The target is a bacterial response regulator, possibly a single domain of it.

Target sequence: MHLTIEKENLVVKRGDEVINLTKREYELLLTLMENINVVLARDVLLNKVWGYESEVETNVVDVYIRYLRNKIDRPGEKSYIQTVRGTGYVIRS

Starting nanobody, numbered sequentially along the chain: QVQLQESGGGLVQAGGSLRLSCAASGNVSSIRLVGWYRQAPGKERELVASILNGLIISYADSVKGRFTISRDNAKNTVYLQMNSLKPEDTAVYYCAAGVRNISSSRTSRPSTYDYWGQGTQVTVSS

The predicted pose of the binder on its target:
């Protein structure tokens, strides 16, 4: 079952199911989808989603990845978002 | 090099449906963006729908809720399902593909698309 975004409505779908995300969760997911198959480091994701001048705690990206996984992943199936230990996060095709 | 072949156009009465197909050949693994454009006589070409990385979908306001873009990876084919057709949907419909990495904010620009099909006529009669 494919995960998709309809950009103009800020709608995230898994098959026919609409998944409600906060603005920050949506922006994080969109960033990963725009960079499919590219492992993005936490500091890169922080800059792209929270801004490059952010003084935010570096672990905020990990927290939001968990929020995303809790909303978009199906039980018993591999997550749409892969962790690459020591490097960052990726959505692979 | 990518080649695109549209099919599925034709004549249909208002309220009817058509499904357009865009079959891709050649270096299909390079395709990142597929868009459907349309051009009515005397008008500029306009983006109808696009799909980026198979994941990020955008529609023109005039077709939202009526048209659906989808992709079948096994067939290297992108579809445009057109429901509740209106006479103002009458146009030549073009499939276009982009092979460069791009932001989802740039999917409506024709210059973003590197390859174009020859077009298929859709005519909606009242």
């Amino acid at each position: 079952m494919h995960l998709t975004i309809e950009k103009e409505n800020l709608v995230v779908k898994r098959g026919d199911e609409v998944i409600n995300l906060t603005k920050r969760e949506y922006e994080l997911l969109l960033t990963l989808m725009e960079n499919i198959n590219v492992v993005l480091a936490r500091d890169v994701l922080l800059n792209k989603v929270w801004g490059y001048e952010s003084e935010v705690e570096t672990n905020v990206v990990d927290v939001y990845i968990r929020y995303l996984r809790n909303k978009i992943d199906r039980p018993g199936e591999k997550s749409y978002i892969q962790t690459v230990r020591g490097t960052g996060y990726v959505i692979r095709s | 090099q990518v080649q695109l072949q549209e099919s599925g156009g034709g004549l249909v009465q208002a309220g009817g449906s058509l499904r357009l197909s865009c079959a891709a050949s050649g270096n299909v693994s390079s395709i990142r963006l597929v868009g459907w454009y349309r051009q009515a006589p005397g008008k500029e070409r306009e983006l109808v729908a696009s799909i980026l990385n198979g994941l990020i979908i955008s529609y023109a306001d005039s077709v939202k809720g009526r048209f659906t873009i989808s992709r079948d990876n096994a067939k290297n084919t992108v579809y445009l399902q057109m429901n509740s057709l209106k006479p103002e949907d009458t146009a030549v419909y073009y499939c276009a593909a982009g092979v460069r990495n791009i932001s989802s904010s740039r999917t409506s620009r024709p210059s973003t698309y590197d390859y174009w099909g020859q077009g298929t006529q859709v005519t909606v009669s009242s």

All structures and binding outcomes described here are computed predictions, not measurements.

What do the binder mutations I57L, S58T and S103G do together? In CDR2, I57 rests against target T4 and E6 and pairs its backbone with I5 and K7, while S58 hydrogen-bonds to target E8. In CDR3, S103 grazes target E34.

Predicted affinity is much lower than for the starting design, which remains the parent. The variant has no reliable placement on the target, so contacts cannot show which mutation is responsible.

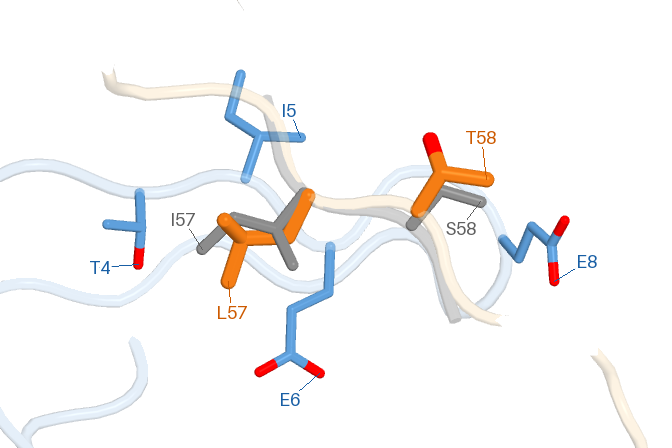
I57L and S58T near target T4, I5, E6 and E8, with old side chains in gray, new ones in orange and target residues in blue. Each close-up shows one of several predicted models, with close polar atoms joined by dashes; the text goes by what most predictions agree on, which may be fewer bonds.

How does the pair L55V and I57Y fare? Binder L55 lies against target M33 and I57 against T4 and E6, and both form backbone hydrogen bonds with the target.

This variant ranks better and becomes the parent. V55 keeps the M33 contact, Y57 lies on target T4, and the backbone bonds survive. Valine and tyrosine both favor an extended strand and may steady this pairing, though their effects are not separated.

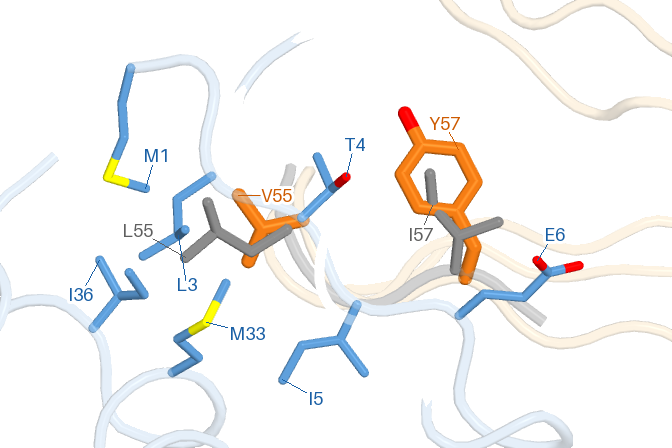
I57Y and L55V beside target T4, I5, E6 and M33.

What follows from V55F with S58T? In the parent, V55 touches target M33, and S58 hydrogen-bonds to target E8.

The result is expected to be a much weaker binder. F55 reaches target M1 and I36 as well as M33, and T58 touches E8 without the hydrogen bond. The ring may be too bulky for this patch, or threonine's extra methyl may fit poorly beside E8.

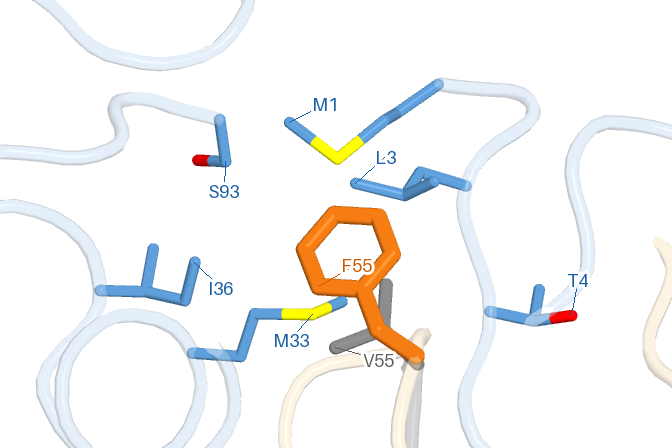
V55F among target M1, L3, M33 and I36.

And if V55F comes with Y57I? Binder V55 sits on target M33 and Y57 on target T4, within the stretch paired to the target backbone.

The variant ranks far worse than the parent. F55 adds target I36, I57 still touches T4, and binder I56 gains target K7, so the contacts offer no clear explanation. Both F55 variants do poorly, which suggests that the ring is unwelcome, although neither tests it alone.

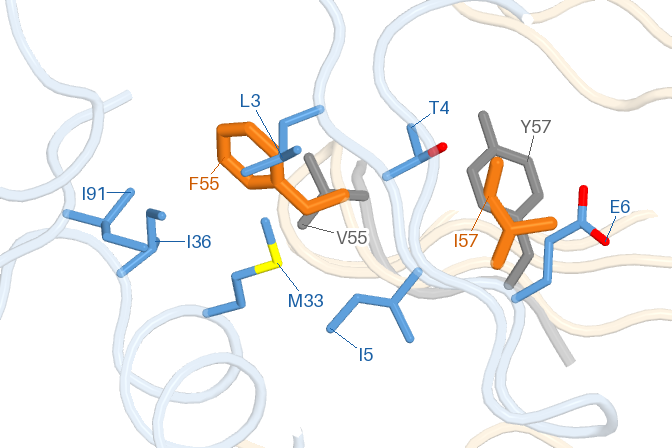
Y57I and V55F near target T4, I5, M33 and I36.

What about V99I and S105D in CDR3? Binder V99 has no lasting contact with the target, and S105 only brushes target K7.

Predicted affinity is higher, and both mutations pass into the new parent. I99 still makes no steady contact, D105 remains at the fringe of K7, and binder S104 loses a backbone hydrogen bond to that lysine. Attraction between aspartate and lysine is a plausible reason, but I99 could also help shape the loop.

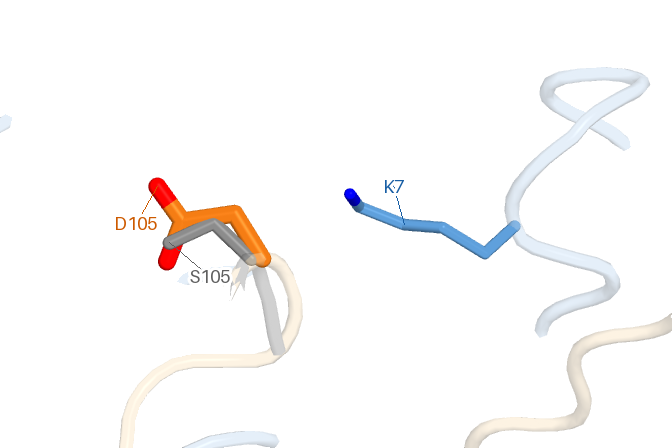
S105D next to target K7.

How do S103T and D105S compare with this parent? Binder S103 and D105 lightly touch target E34 and K7, respectively.

The pair is predicted to be deleterious. Both contacts stay marginal, while binder S104 trades its side-chain hydrogen bond to K7 for a backbone one. Removing the negative charge near the lysine may account for the decline.

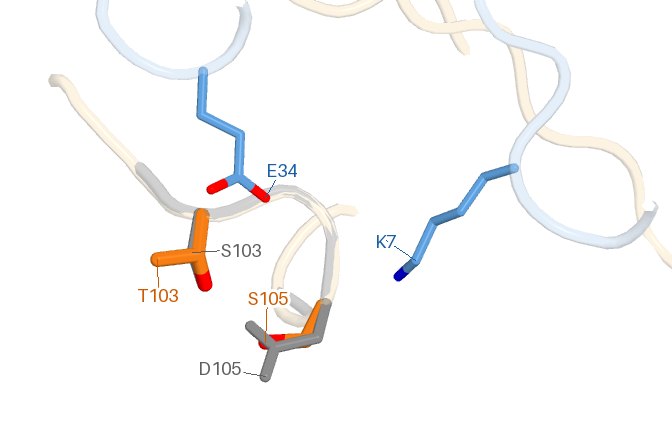
D105S and S103T with target K7 and E34.

What happens with I56M and S103K? Binder I56 nestles among target K7, L30, M33 and E34, whereas S103 just reaches E34.

Predicted affinity is far lower, and no dependable binding mode emerges. Flexible methionine may fill the space against the target helix less well than isoleucine, or the added lysine may disturb CDR3. Without a trustworthy structure, both ideas are guesses.

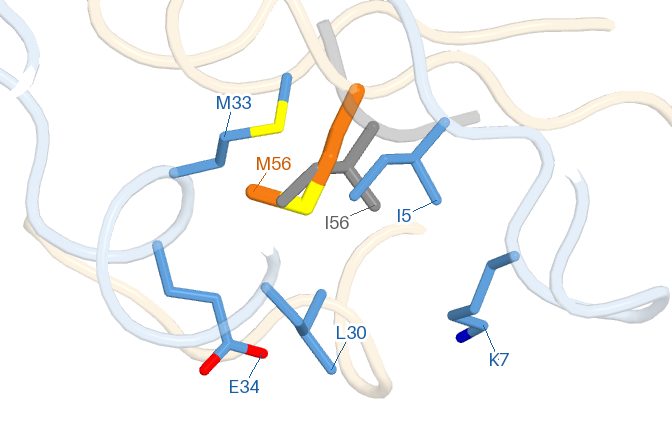
I56M amid target K7, L30, M33 and E34.

What is the effect of Y57L and S58D? The parent's Y57 lies across target T4 and E6, and its S58 hydrogen-bonds to target E8.

This variant ranks much worse. L57 keeps the backbone pairing and E6 but leaves T4. Binder D58 and D61 both sit close to the similarly charged E8, and the hydrogen bonds from binder Y59 to E8 and from S104 to target K7 disappear. Charge repulsion is a likely contributor.

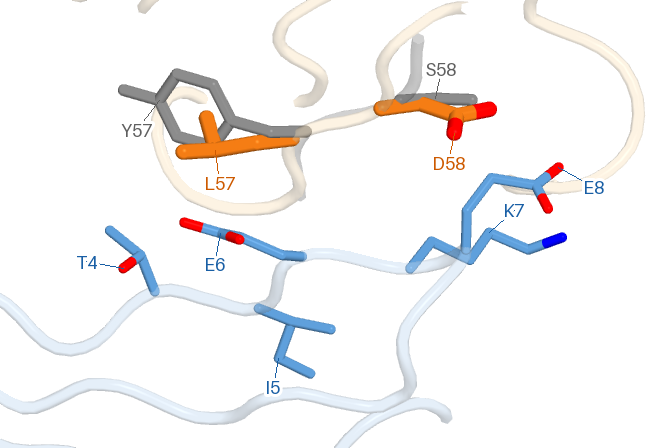
Y57L and S58D along target T4 to E8.

What do N101Q, S103T and R106E bring to CDR3? Binder N101 hydrogen-bonds to target N35, S103 skims target E34, and R106 has no persistent partner on the target.

The variant is expected to be a stronger binder and takes over as the parent. Q101 keeps the N35 bond and adds one to the backbone of E34, while T103 and E106 gain no contacts. Glutamine's extra reach is the most visible explanation, though the other mutations may contribute.

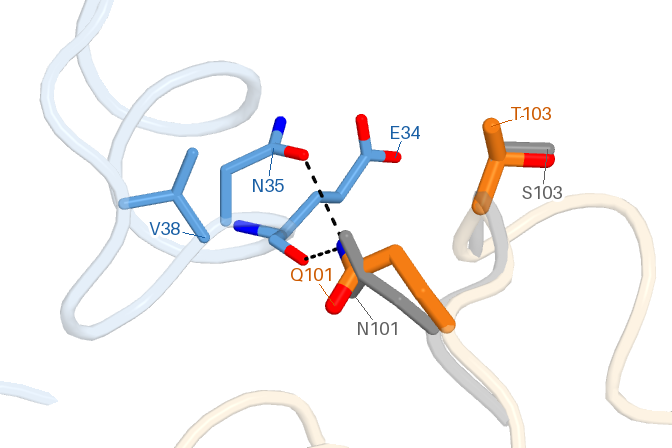
N101Q and S103T near target E34, N35 and V38.

How does the binder respond to N53V, I56V and Q101H? Its N53 hydrogen-bonds to the backbone of target M33 and E34 and touches I36. Its I56 leans on target L30, M33 and E34, and its Q101 bonds to E34 and N35.

Together they are predicted to be strongly deleterious. V53 touches E34 and I36 without hydrogen bonds, V56 contacts target I5 and L30, and H101 bonds only to N35. Losing polar links to the backbone at the end of the target helix probably matters.

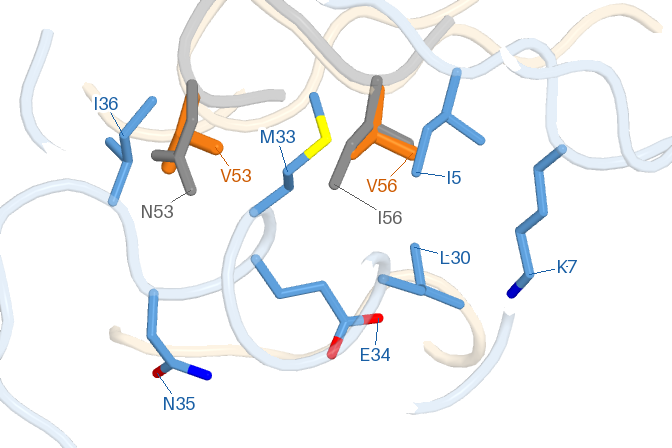
I56V and N53V against target I5, L30, M33, E34 and I36.

What comes of N53P with S104G? Binder N53 bonds to the target backbone at M33 and E34, and S104 both touches and hydrogen-bonds to target K7 and E34.

The variant ranks far below the parent and cannot be placed on the target with confidence. Neither proline nor glycine has a side chain that can hydrogen-bond, and either could reshape its loop, so CDR2 and CDR3 may both lose an anchor.

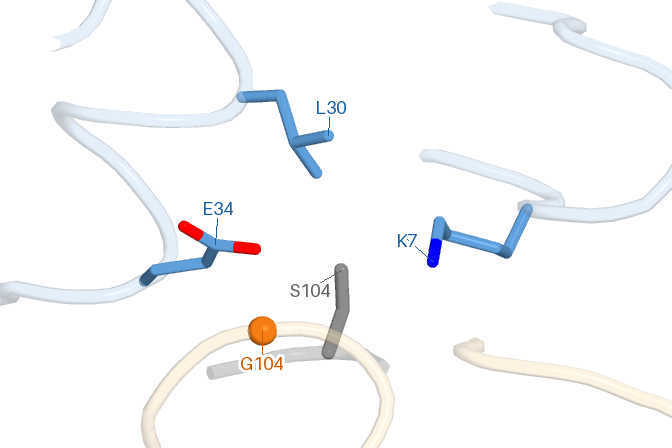
S104G by target K7, L30 and E34, with the variant overlaid on the parent's pose.

Where do L55's return, as V55L, and the mutations Y57M and S104N lead? Binder V55 contacts target M1 and M33, Y57 contacts target T4, and S104 bridges target K7 and E34.

Predicted affinity is much lower. L55 and M57 preserve the backbone pairing and the M33 and T4 contacts, but N104 merely rests against E34. Binder Q101 also loses its bond to E34, and D105 loses the salt bridge it makes with K7 in the parent. This suggests that asparagine disrupts a polar network that serine fits.

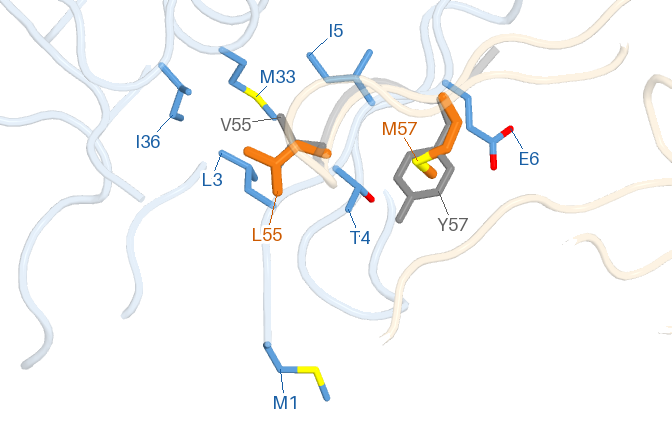
Y57M and V55L beside target M1, T4, I5 and M33.

What if the binder takes N53Y, I56W and Y57F? N53 bonds to the end of the target helix, I56 sits against target L30, M33 and E34, and Y57 covers target T4.

A much weaker binder is expected, and its position on the target is uncertain. Large rings at 53 and 56 may not fit where CDR2 meets the helix, but there are no dependable contacts to confirm this.

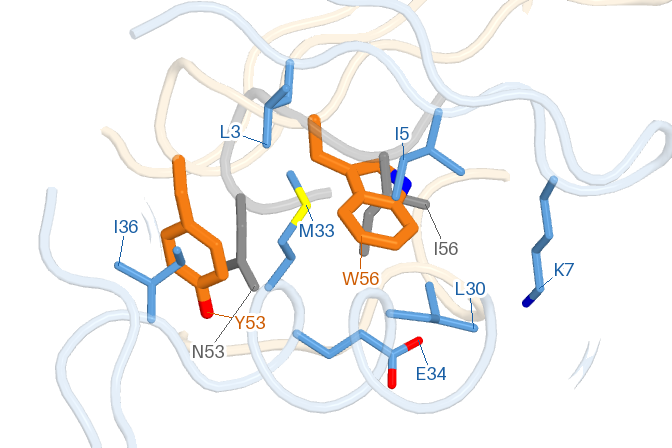
I56W and N53Y near target L30, M33, E34 and I36.

How do S58A and Y59V affect the design? Both original binder residues hydrogen-bond to target E8, S58 through its side chain and Y59 through its backbone.

The pair is predicted to be about neutral, and the parent is kept. A58 only brushes target K7 and E8, while V59 retains the backbone bond and also presses against E8. The serine hydrogen bond seems dispensable here, unless the new valine contact compensates for it.

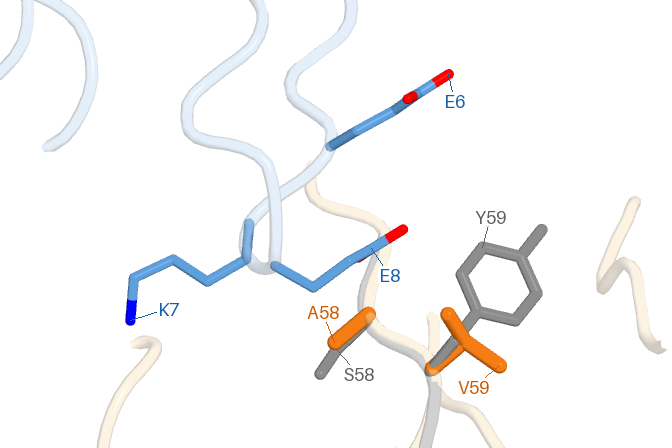
Y59V and S58A with target E6, K7 and E8.

What results from I102D, T103N and D105T? Binder I102 and T103 make glancing contact with target E34, and D105 forms a salt bridge with target K7.

The variant ranks far worse. D102 has no stable contact, N103 grazes target N35, and T105 lies against E34 with no salt bridge. Binder Q101 loses its hydrogen bonds to E34 and N35, and S104 no longer nestles against K7. A broad loosening of CDR3 is the likely cause.

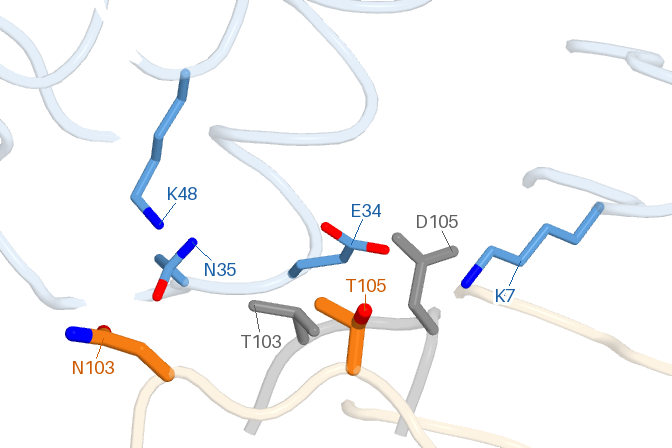
T103N and D105T near target K7, E34, N35 and K48, with the parent overlaid on the variant's pose.

What about combining N53K, Y59R and Q101N? In the parent, N53 bonds to the backbone of target M33 and E34, Y59 to target E8, and Q101 to target E34 and N35.

This combination is predicted to be highly deleterious, with no reliable complex. Lysine may be too long to replace asparagine at the helix end, and shortening residue 101 may cost it reach. The part played by R59 cannot be separated from these.

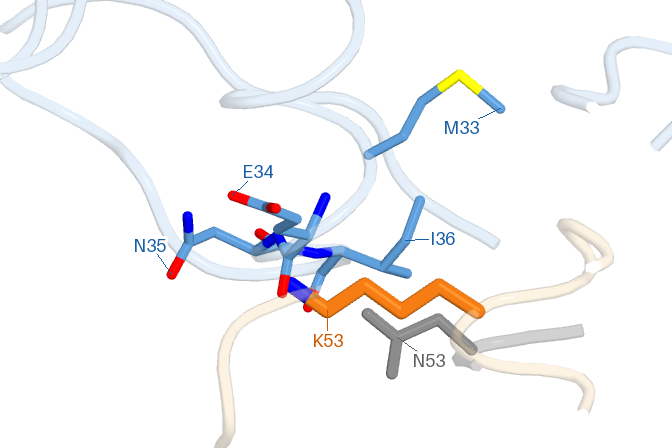
N53K by target M33, E34, N35 and I36, with the variant overlaid on the parent's pose.

What happens when Y57I, Q101N and D105S restore three starting residues? Binder Y57 touches target T4, Q101 bonds to target E34 and N35, and D105 pairs with target K7.

Predicted affinity is lower. I57 keeps only its backbone bonds, N101 has no steady contact, and S105 just brushes K7, although binder S104 gains a backbone bond to that lysine. The lost side-chain interactions appear to be useful as a group.

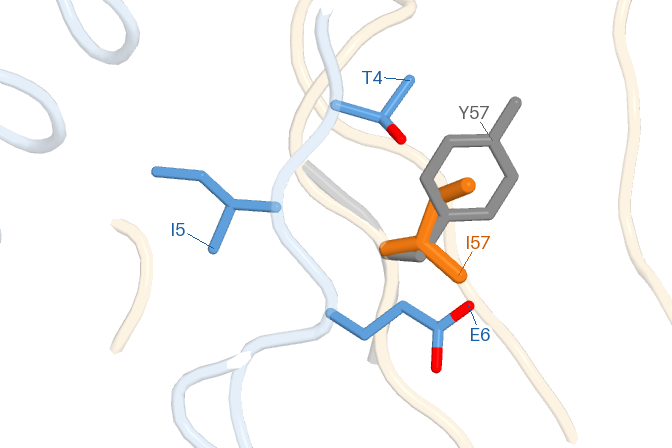
Y57I over target T4, I5 and E6.

How does a variant with R32H, N53T and Y59T rank? Binder R32, in CDR1, skims target I36, N53 bonds to the backbone of target M33 and E34, and Y59 bonds to target E8.

It ranks about level with the parent, which is retained. H32 makes no lasting contact, and T59 keeps the backbone bond to E8. T53 still bonds to M33 and touches E34 and I36, while binder V55 and I56 gain target I36 and I5, respectively. A small polar residue at 53 can apparently do much of asparagine's job.

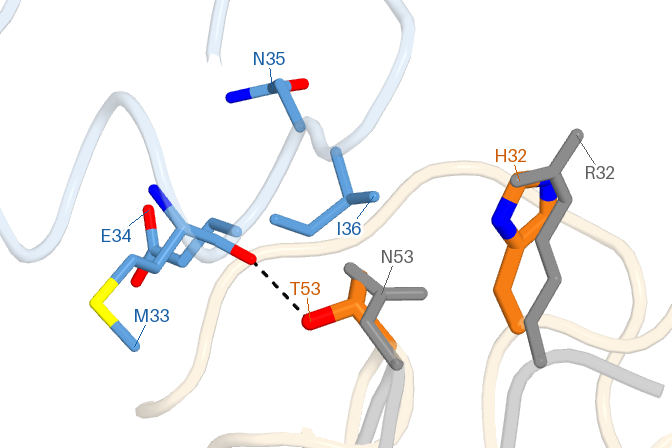
N53T and R32H near target M33, E34, N35 and I36.

What do Y57L and Y59R do as a pair? Binder Y57 lies on target T4 and pairs with the backbone of I5 and K7, and the backbone of Y59 bonds to target E8.

The variant is expected to be a far weaker binder and has no well-defined placement. Every variant carrying L57 or R59 ranks far worse than its parent, but neither appears alone, so either could be responsible.

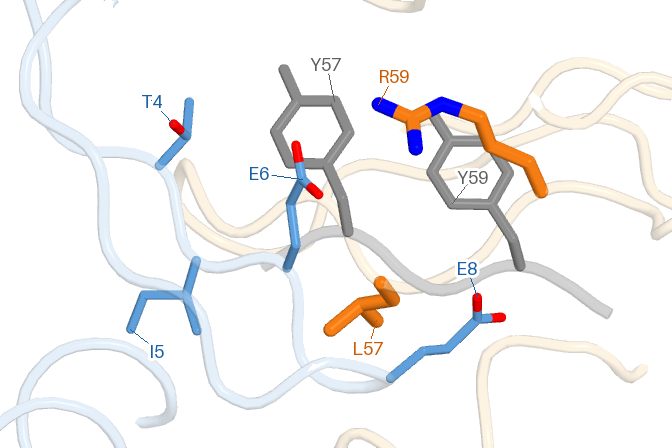
Y57L and Y59R beside target T4, I5, E6 and E8.

Which design ranks best overall? It carries L55V, I57Y, V99I, N101Q, S103T, S105D and R106E. Its predicted affinity is far higher than that of the starting nanobody, and its interface is modelled with confidence.

Its sequence is: QVQLQESGGGLVQAGGSLRLSCAASGNVSSIRLVGWYRQAPGKERELVASILNGVIYSYADSVKGRFTISRDNAKNTVYLQMNSLKPEDTAVYYCAAGIRQITSDETSRPSTYDYWGQGTQVTVSS

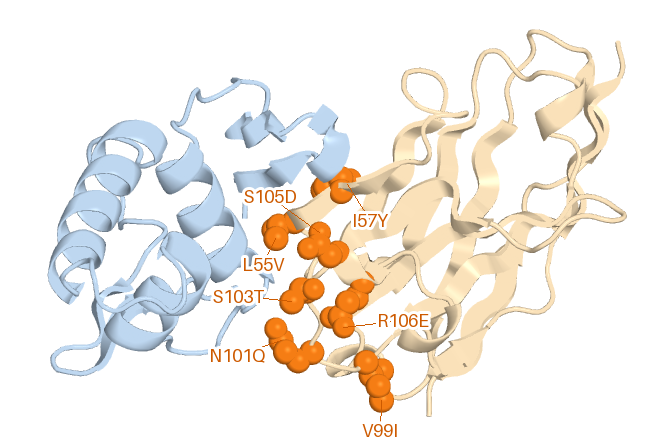
The whole final complex, with the target in pale blue, the binder in pale orange and side chains that differ from the start as orange spheres.

What does this target want from a binder? The predictions favor a CDR2 that pairs its backbone with target I5 and K7, using strand-friendly valine at 55 and tyrosine at 57. Between them, isoleucine at 56 fits against target L30, M33 and E34. Binder position 53 suits a small hydrogen-bond donor, asparagine or threonine, facing the backbone at the helix end. Position 59 binds target E8 through its backbone and tolerates valine or threonine, while 58 does best as serine or alanine.

In CDR3, the predictions favor a polar network: glutamine at 101 reaching target E34 and N35, serine at 104 bridging target K7 and E34, and aspartate at 105 opposite K7.

They disfavor an acidic residue at binder position 58, close to target E8, and the replacements tried for I56 and S104. Variants with F55, L57, T58 or R59, or with a large or nonpolar residue at 53, also rank poorly. Because every variant combines mutations, these preferences are inferences from recurring patterns.